Side-chain changes in a minibinder against beta-microseminoprotein

The starting design is a helical minibinder of 85 residues, modelled against the strands and loops of mammalian beta-microseminoprotein.

Target sequence: MKTLLGSLLVLATFMSSCSAHCYLMPTESSESYPPVCKDVDGTIYPVNSTWKTQYCEDCSCSDSGIECCNIASVPIDYDEKKCHAIFHPENCTYHVVDRKDPGKACAVTTWML

Starting design: PLLLQWMLVAQQPLEESKAAYAEHKAKHPNGSPELQELLRQMERKMEEMDRLMEEGSEEAFKRVVKLHHEVKELSYEFIYKALQQ

Predicted structure:
Amino acid sequence: MKTLLGSLLVLATFMSSCSAHCYLMPTESSESYPPVCKDVDGTIYPVNSTWKTQYCEDCSCSDSGIECCNIASVPIDYDEKKCHAIFHPENCTYHVVDRKDPGKACAVTTWML
Amino acid sequence: PLLLQWMLVAQQPLEESKAAYAEHKAKHPNGSPELQELLRQMERKMEEMDRLMEEGSEEAFKRVVKLHHEVKELSYEFIYKALQQ
Repeated sequence: MKTLLGSLLVLATFMSSCSAHCYLMPTESSESYPPVCKDVDGTIYPVNSTWKTQYCEDCSCSDSGIECCNIASVPIDYDEKKCHAIFHPENCTYHVVDRKDPGKACAVTTWML
Repeated sequence: PLLLQWMLVAQQPLEESKAAYAEHKAKHPNGSPELQELLRQMERKMEEMDRLMEEGSEEAFKRVVKLHHEVKELSYEFIYKALQQ
């Protein structure tokens, strides 16, 4: 990314990596009363509502549109010989556990959002 | 203004999809044919996302968000199947 716009986006991404990974979608909500948000699939949400998507995102509707934040962190750095990652979609969480003893948690040094 | 906002919105999901793909490929470079097929599907969707970013319309950016969700579903399926092998 060598354009000015690309540079701004990269900077915003770096700043976001210190917090939840989120994006804000402008919507057509300002055209109706009572005010609502409409997602890309056409689903309507009242302003001030919150919901969780099947894609492990926490979303909210405001006057500014729909903000969705990723809630599933992926483990990147752990002892892969002794440990493996188990994904629990019901909680949107990864647990890294000992391959021989799944009740024993493993250390993870780096997580990716 | 509005078009620029949508471009910034779509860039974040695109980069997230690429990061997930790269991580899966790096950890399973010689995965089963089933895992390799999931990687190909993710790659095809990311290629479409790249094309839509170049198109640069509001509808194209909305499609990028939808494709990102499809890539997330493929990514979760990849993880589930990789753990079974």

Helices 1 and 3 form the interface. On helix 1, binder L2, W6 and V9 cover target L24 to P26, and K27 pairs with target E80. Helix 3 runs from target V40, past Y55 and E57, to A85, F87 and Y94. Each variant is made from the best design so far, called the baseline, and compared with it. All structures and outcomes here are computed predictions, untested by experiment.

1. Against the baseline, K62->R is predicted to tie on binding. The lysine on helix 3 rests against target V40, whereas arginine keeps the charge but only grazes that valine. Binder E73 also loses its hydrogen bond to target Q54, at no apparent cost. K62 stays.

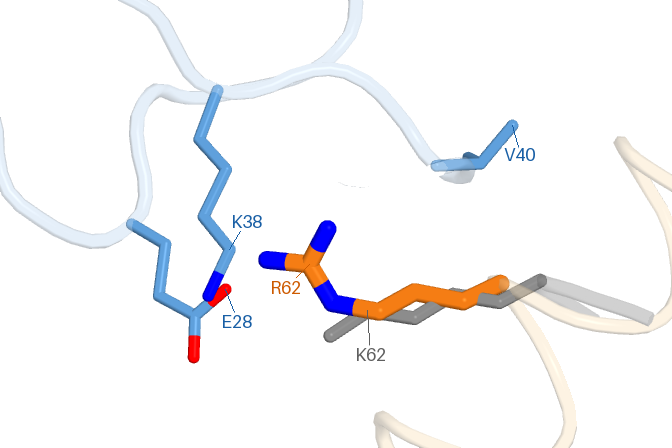
K62->R beside target E28, K38 and V40, with the old side chain in gray, the new one in orange and target residues in blue. Each close-up shows one of several predicted models, with close polar atoms joined by dashes; the description keeps to bonds found in a majority of the models.

2. When introduced into this binder, E73->T has no predicted effect on binding. The glutamate on helix 3 hydrogen-bonds to target Q54 and lies against Y55. The shorter threonine loses the bond and hardly reaches the ring, suggesting that glutamate contributes little overall. The baseline is unchanged.

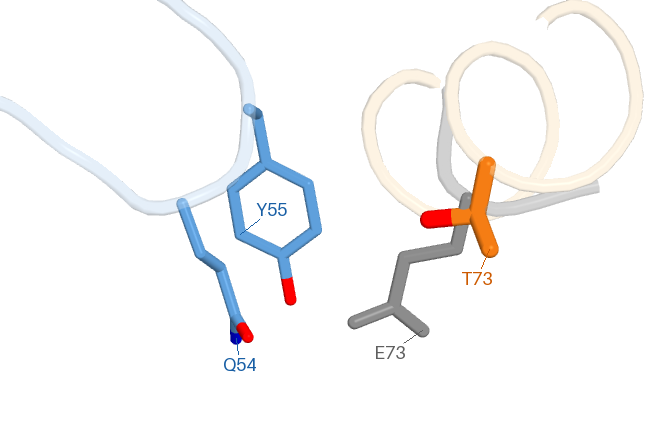
E73->T beside target Q54 and Y55.

3. In the H69->F variant, recognition of the target is predicted to be poorer. The histidine on helix 3 hydrogen-bonds to target Y23 and E57 and leans on Y55. Phenylalanine offers a ring without those polar atoms, which may explain the loss, although the variant cannot be placed reliably on the target. H69 stays.

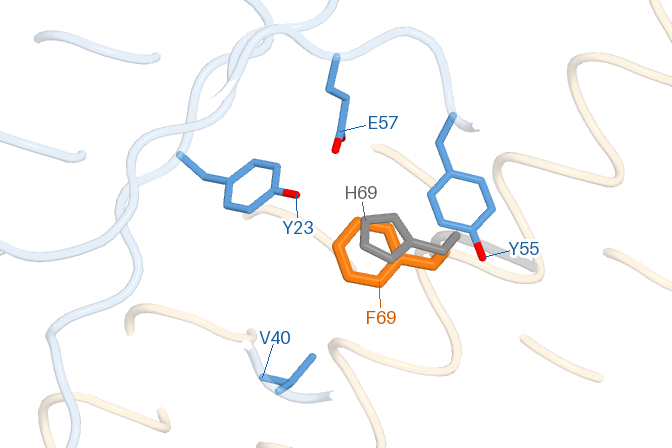
H69->F among target Y23, V40, Y55 and E57.

4. If E73->R is tested, it should come out behind the baseline. No dependable bound arrangement emerges, so the arginine's contacts are unknown. Since threonine gives up the bond to target Q54 harmlessly, the likelier problem is a long, positive side chain near target Y55. The change is dropped.

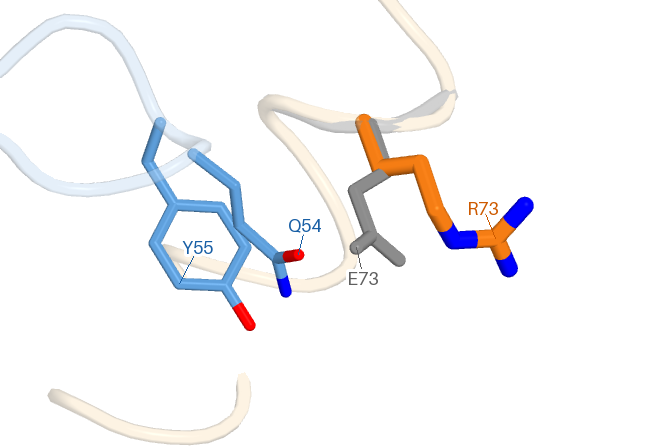
E73->R near target Q54 and Y55, with the variant laid onto the earlier design's pose.

5. H68->F + H69->E is expected to impair binding. In the baseline, binder H68 only brushes target E57, while H69 hydrogen-bonds to it. The variant's placement is uncertain. A glutamate at 69 could repel target E57, but its effect cannot be separated from that of the neighbouring phenylalanine. Neither change is kept.

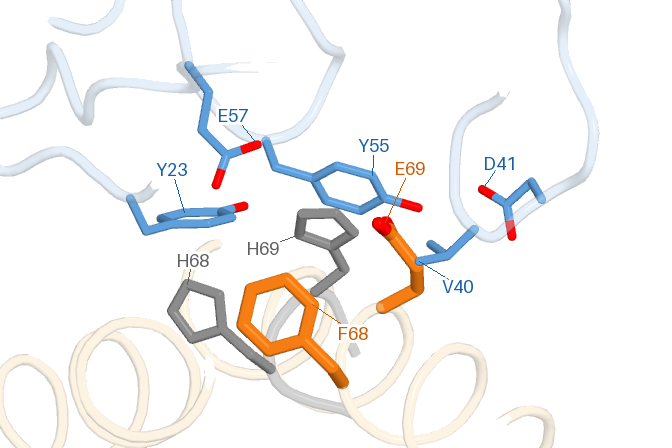
H68->F + H69->E near target Y23, Y55 and E57, with the variant laid onto the earlier design's pose.

6. Against the baseline, L83->S is predicted to win on binding by a wide margin. Near the end of helix 3, leucine rests on target A85; with serine, the position instead makes a backbone hydrogen bond with target R99. A smaller, polar residue may let the helix end settle more closely against the target. This variant becomes the baseline.

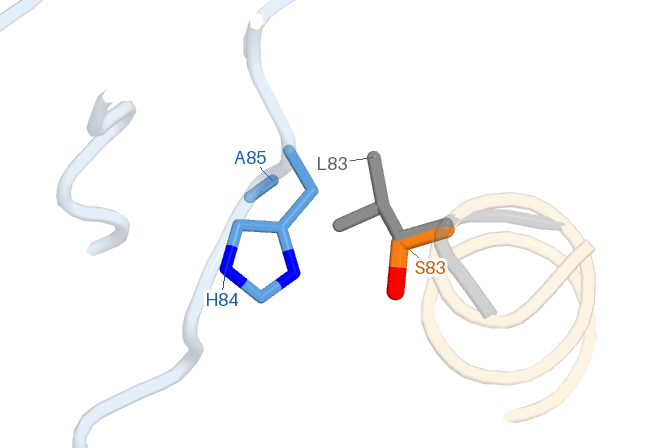
L83->S beside target H84 and A85, with the old binder laid onto the new pose.

7. When introduced into this binder, H28->R is expected to leave binding much the same. The loop histidine scarcely reaches target E80, while arginine forms a salt bridge with it. Elsewhere, binder V65 loses contact with target V40. The two effects may cancel, or the bridge may simply be worth little. H28 stays.

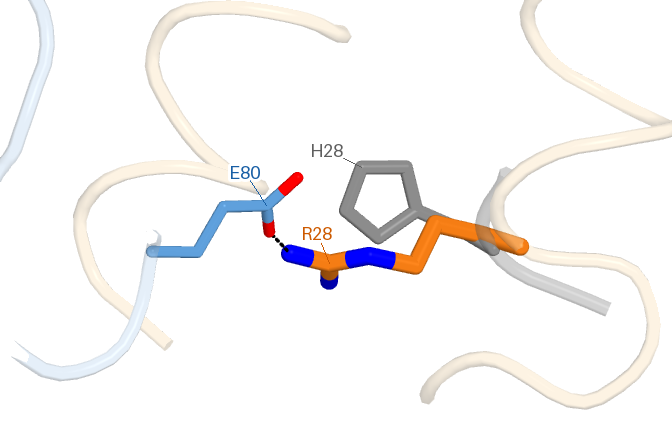
H28->R beside target E80.

8. In the E23->M variant, predicted recognition of the target is intact. The glutamate on helix 1 touches target I76 and M112, and methionine retains only I76. A more hydrophobic side chain thus finds no extra packing, despite these nonpolar neighbours. The baseline stands.

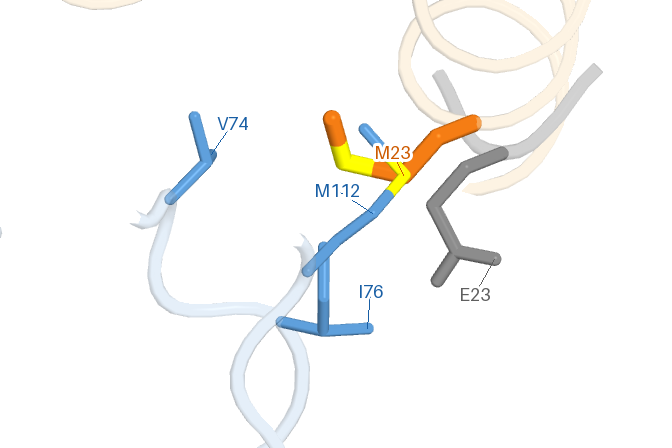
E23->M near target V74, I76 and M112.

9. If K66->M + H69->R is tested, it should come out ahead of the baseline. At 66 on helix 3, methionine gives up lysine's hydrogen bond to the target V40 backbone and lies against both V40 and D41. At 69, arginine replaces histidine's hydrogen bonds to target Y23 and E57 with salt bridges to D39 and E57, still touching Y55. Binder Q12 and E16 also gain hydrogen bonds to the target's C22 backbone and H21, respectively. A positive charge between two acids plausibly helps, but neither change is tried alone. Both are carried forward.

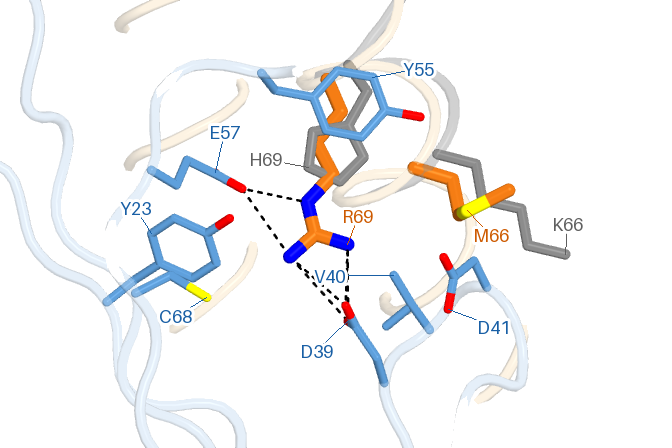
K66->M + H69->R among target D39, V40, D41, Y55 and E57.

10. K27->L is predicted to make no difference to binding. The lysine on helix 1 forms a salt bridge with target E80 and a hydrogen bond to the I76 backbone, while leucine makes no lasting contact. These polar links seem dispensable, perhaps because water competes well for them. K27 stays.

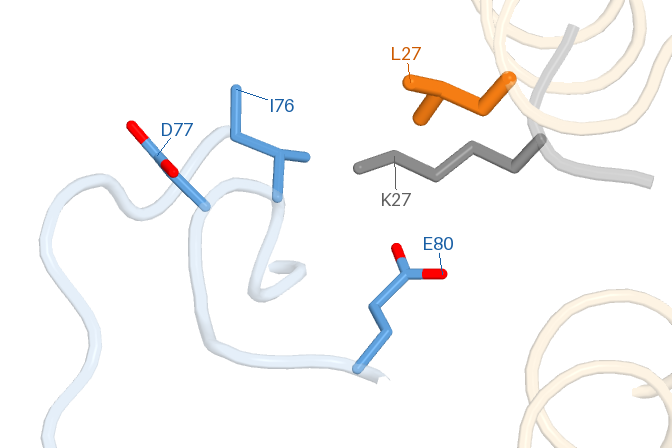
K27->L near target I76, D77 and E80.

11. Against the baseline, L4->D is expected to tie on binding. Neither leucine nor aspartate holds a steady target contact from this spot early in helix 1, so the added charge has no evident partner. The change is set aside.

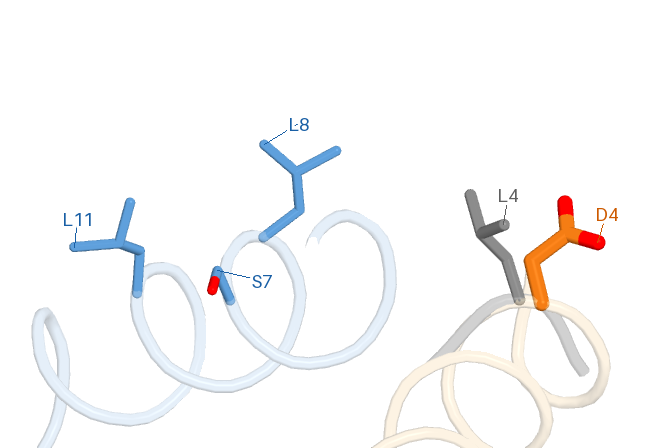
L4->D near target S7, L8 and L11.

12. When introduced into this binder, L4->M has no appreciable effect on modelled binding. Methionine, like leucine, fails to engage the target consistently. With both charged and nonpolar replacements tolerated, the position appears to lie outside the working interface. L4 stays.

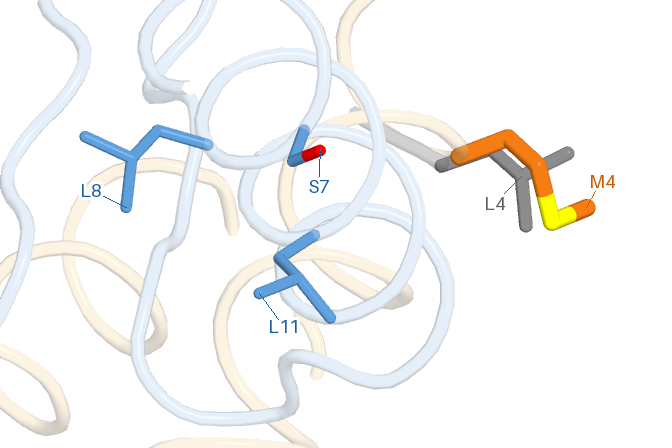
L4->M near target S7, L8 and L11.

13. In the S83->D variant, recognition of the target is expected to be intact. In the current baseline, serine only skims target H84, A85 and R99. Aspartate touches and hydrogen-bonds to H84 and forms a salt bridge with R99, while binder A20 gains contact with target M112. The cost of stripping water from a carboxylate may offset these additions. S83 stays.

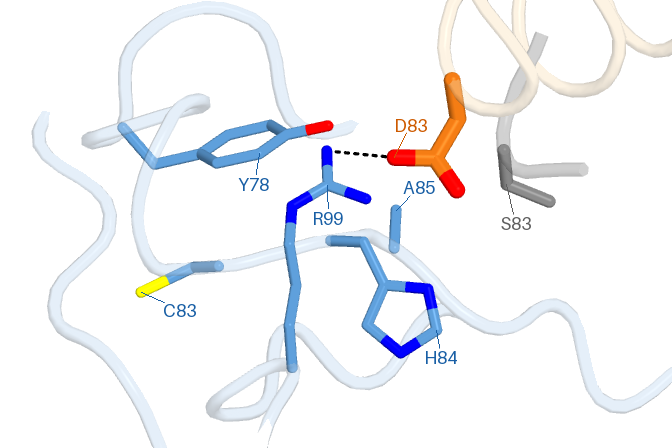
S83->D among target Y78, H84, A85 and R99.

14. If L8->G is tested, it should come out level with the baseline. Binder L8, on helix 1, meets the target's own L8, and glycine removes that contact. The leucine pairing therefore seems to contribute little. The baseline is unchanged.

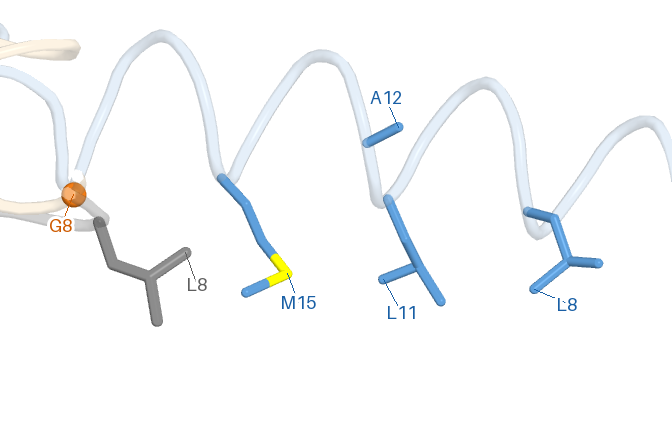
Binder L8->G near target L8, L11, A12 and M15.

15. Y80->S is predicted to improve binding. Neither residue at this helix 3 position makes a stable target contact in this comparison, so the contacts do not explain the gain. Removing a bulky ring might ease the approach of the helix. The variant becomes the baseline.

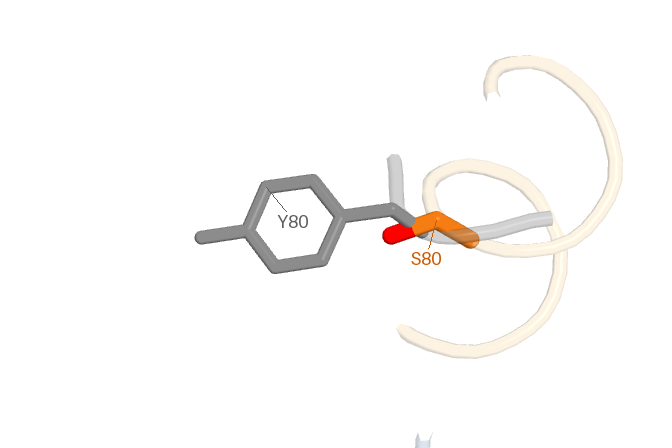
Y80->S, with no target residue close enough to be drawn.

16. Against the baseline, E73->M is expected to win on binding. Methionine loses the hydrogen bond to target Q54 but extends the packing from Y55 to C56 and F87. Binder R69 gains a hydrogen bond to target Y23, and binder K72 and Y76 gain packing against target Y55 and Y94, respectively, while helix 1 loses links to target C22 and I76. The site appears to reward nonpolar reach, which would also fit the tie with short threonine and the loss with charged arginine. M73 is carried forward.

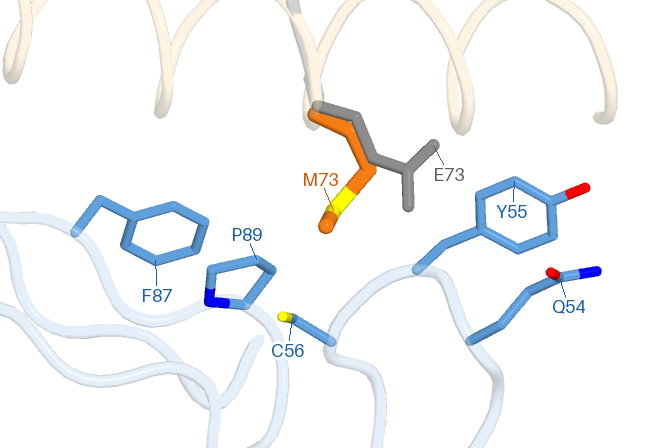
E73->M among target Q54, Y55, C56 and F87, with the old binder laid onto the new pose.

17. When introduced into this binder, Y76->M + S83->N is predicted to impair binding. The tyrosine on helix 3 spans target A72, V74, F87 and Y94; methionine picks up C56 but no longer packs against V74 or Y94. Asparagine at 83 gains a hydrogen bond to target Y78 but gives up the contacts that serine now makes with H84 and A85. Binder M73 and S80 also lose their hold on target F87. Either change could be responsible, and neither is kept.

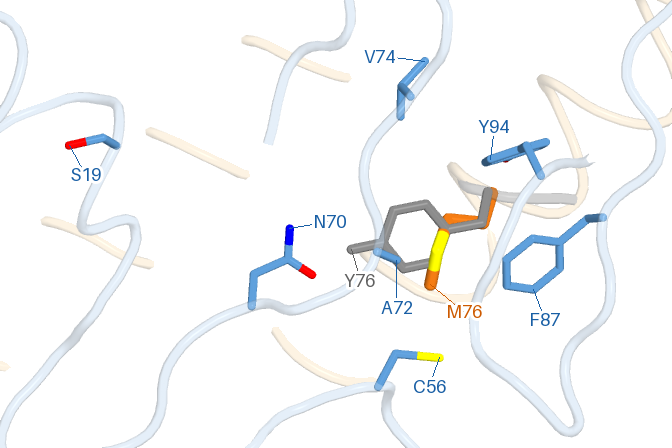
Y76->M among target C56, A72, V74, F87 and Y94.

18. In the V65->I + S80->R variant, predicted recognition of the target is far poorer. Isoleucine on helix 3 keeps valine's contacts with target Y23 and V40 and adds M25. Serine at 80 by now hydrogen-bonds to the target backbone at A85 and F87, whereas arginine finds no steady partner. Binder M73 also loses target C56 and F87, and binder R69 its bond to target Y23, although helix 1 gains contacts. Bulk at 80 is a plausible cause, consistent with Y80->S, but the two changes are not separated. Both are dropped.

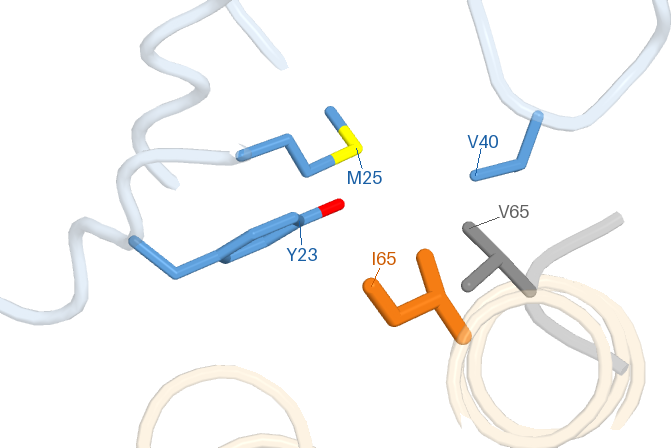
V65->I beside target Y23, M25 and V40.

The best design is variant 16, which carries K66->M + H69->R + E73->M + Y80->S + L83->S and is predicted to bind far better than the start.

Final design: PLLLQWMLVAQQPLEESKAAYAEHKAKHPNGSPELQELLRQMERKMEEMDRLMEEGSEEAFKRVVMLHREVKMLSYEFISKASQQ

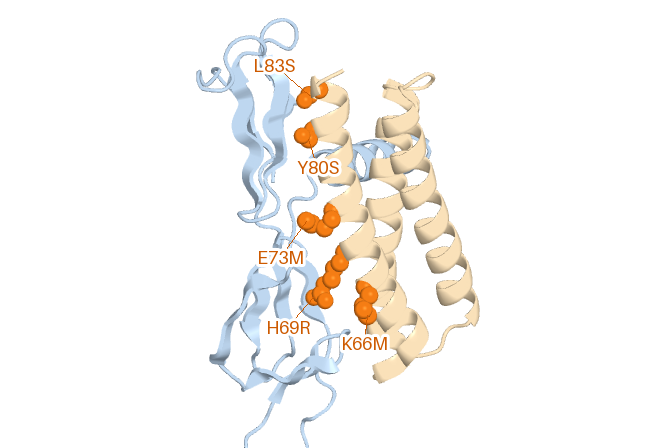
The final complex, with the target in pale blue, the binder in pale orange and side chains that differ from the start as orange spheres.

The predictions favor an interface carried by helix 3, with side chains matched to successive patches of the target. First come methionine at 66, against target V40 and D41, and arginine at 69, between target D39 and E57, a choice supported only as a pair. Binder K72, never varied, also pairs with target E57. Next, the surface around target F87 suits a long nonpolar residue at 73 and probably an aromatic one at 76. At the helix end, small polar residues at 80 and 83 lie against the target strand from H84 to F87, with aspartate also tolerated at 83.

The predictions disfavor phenylalanine and possibly an acid at 69, arginine at 73, large side chains at 80 and leucine at 83. The changes tried on helix 1 and the following loop matter little, and an added salt bridge does not by itself ensure better predicted binding.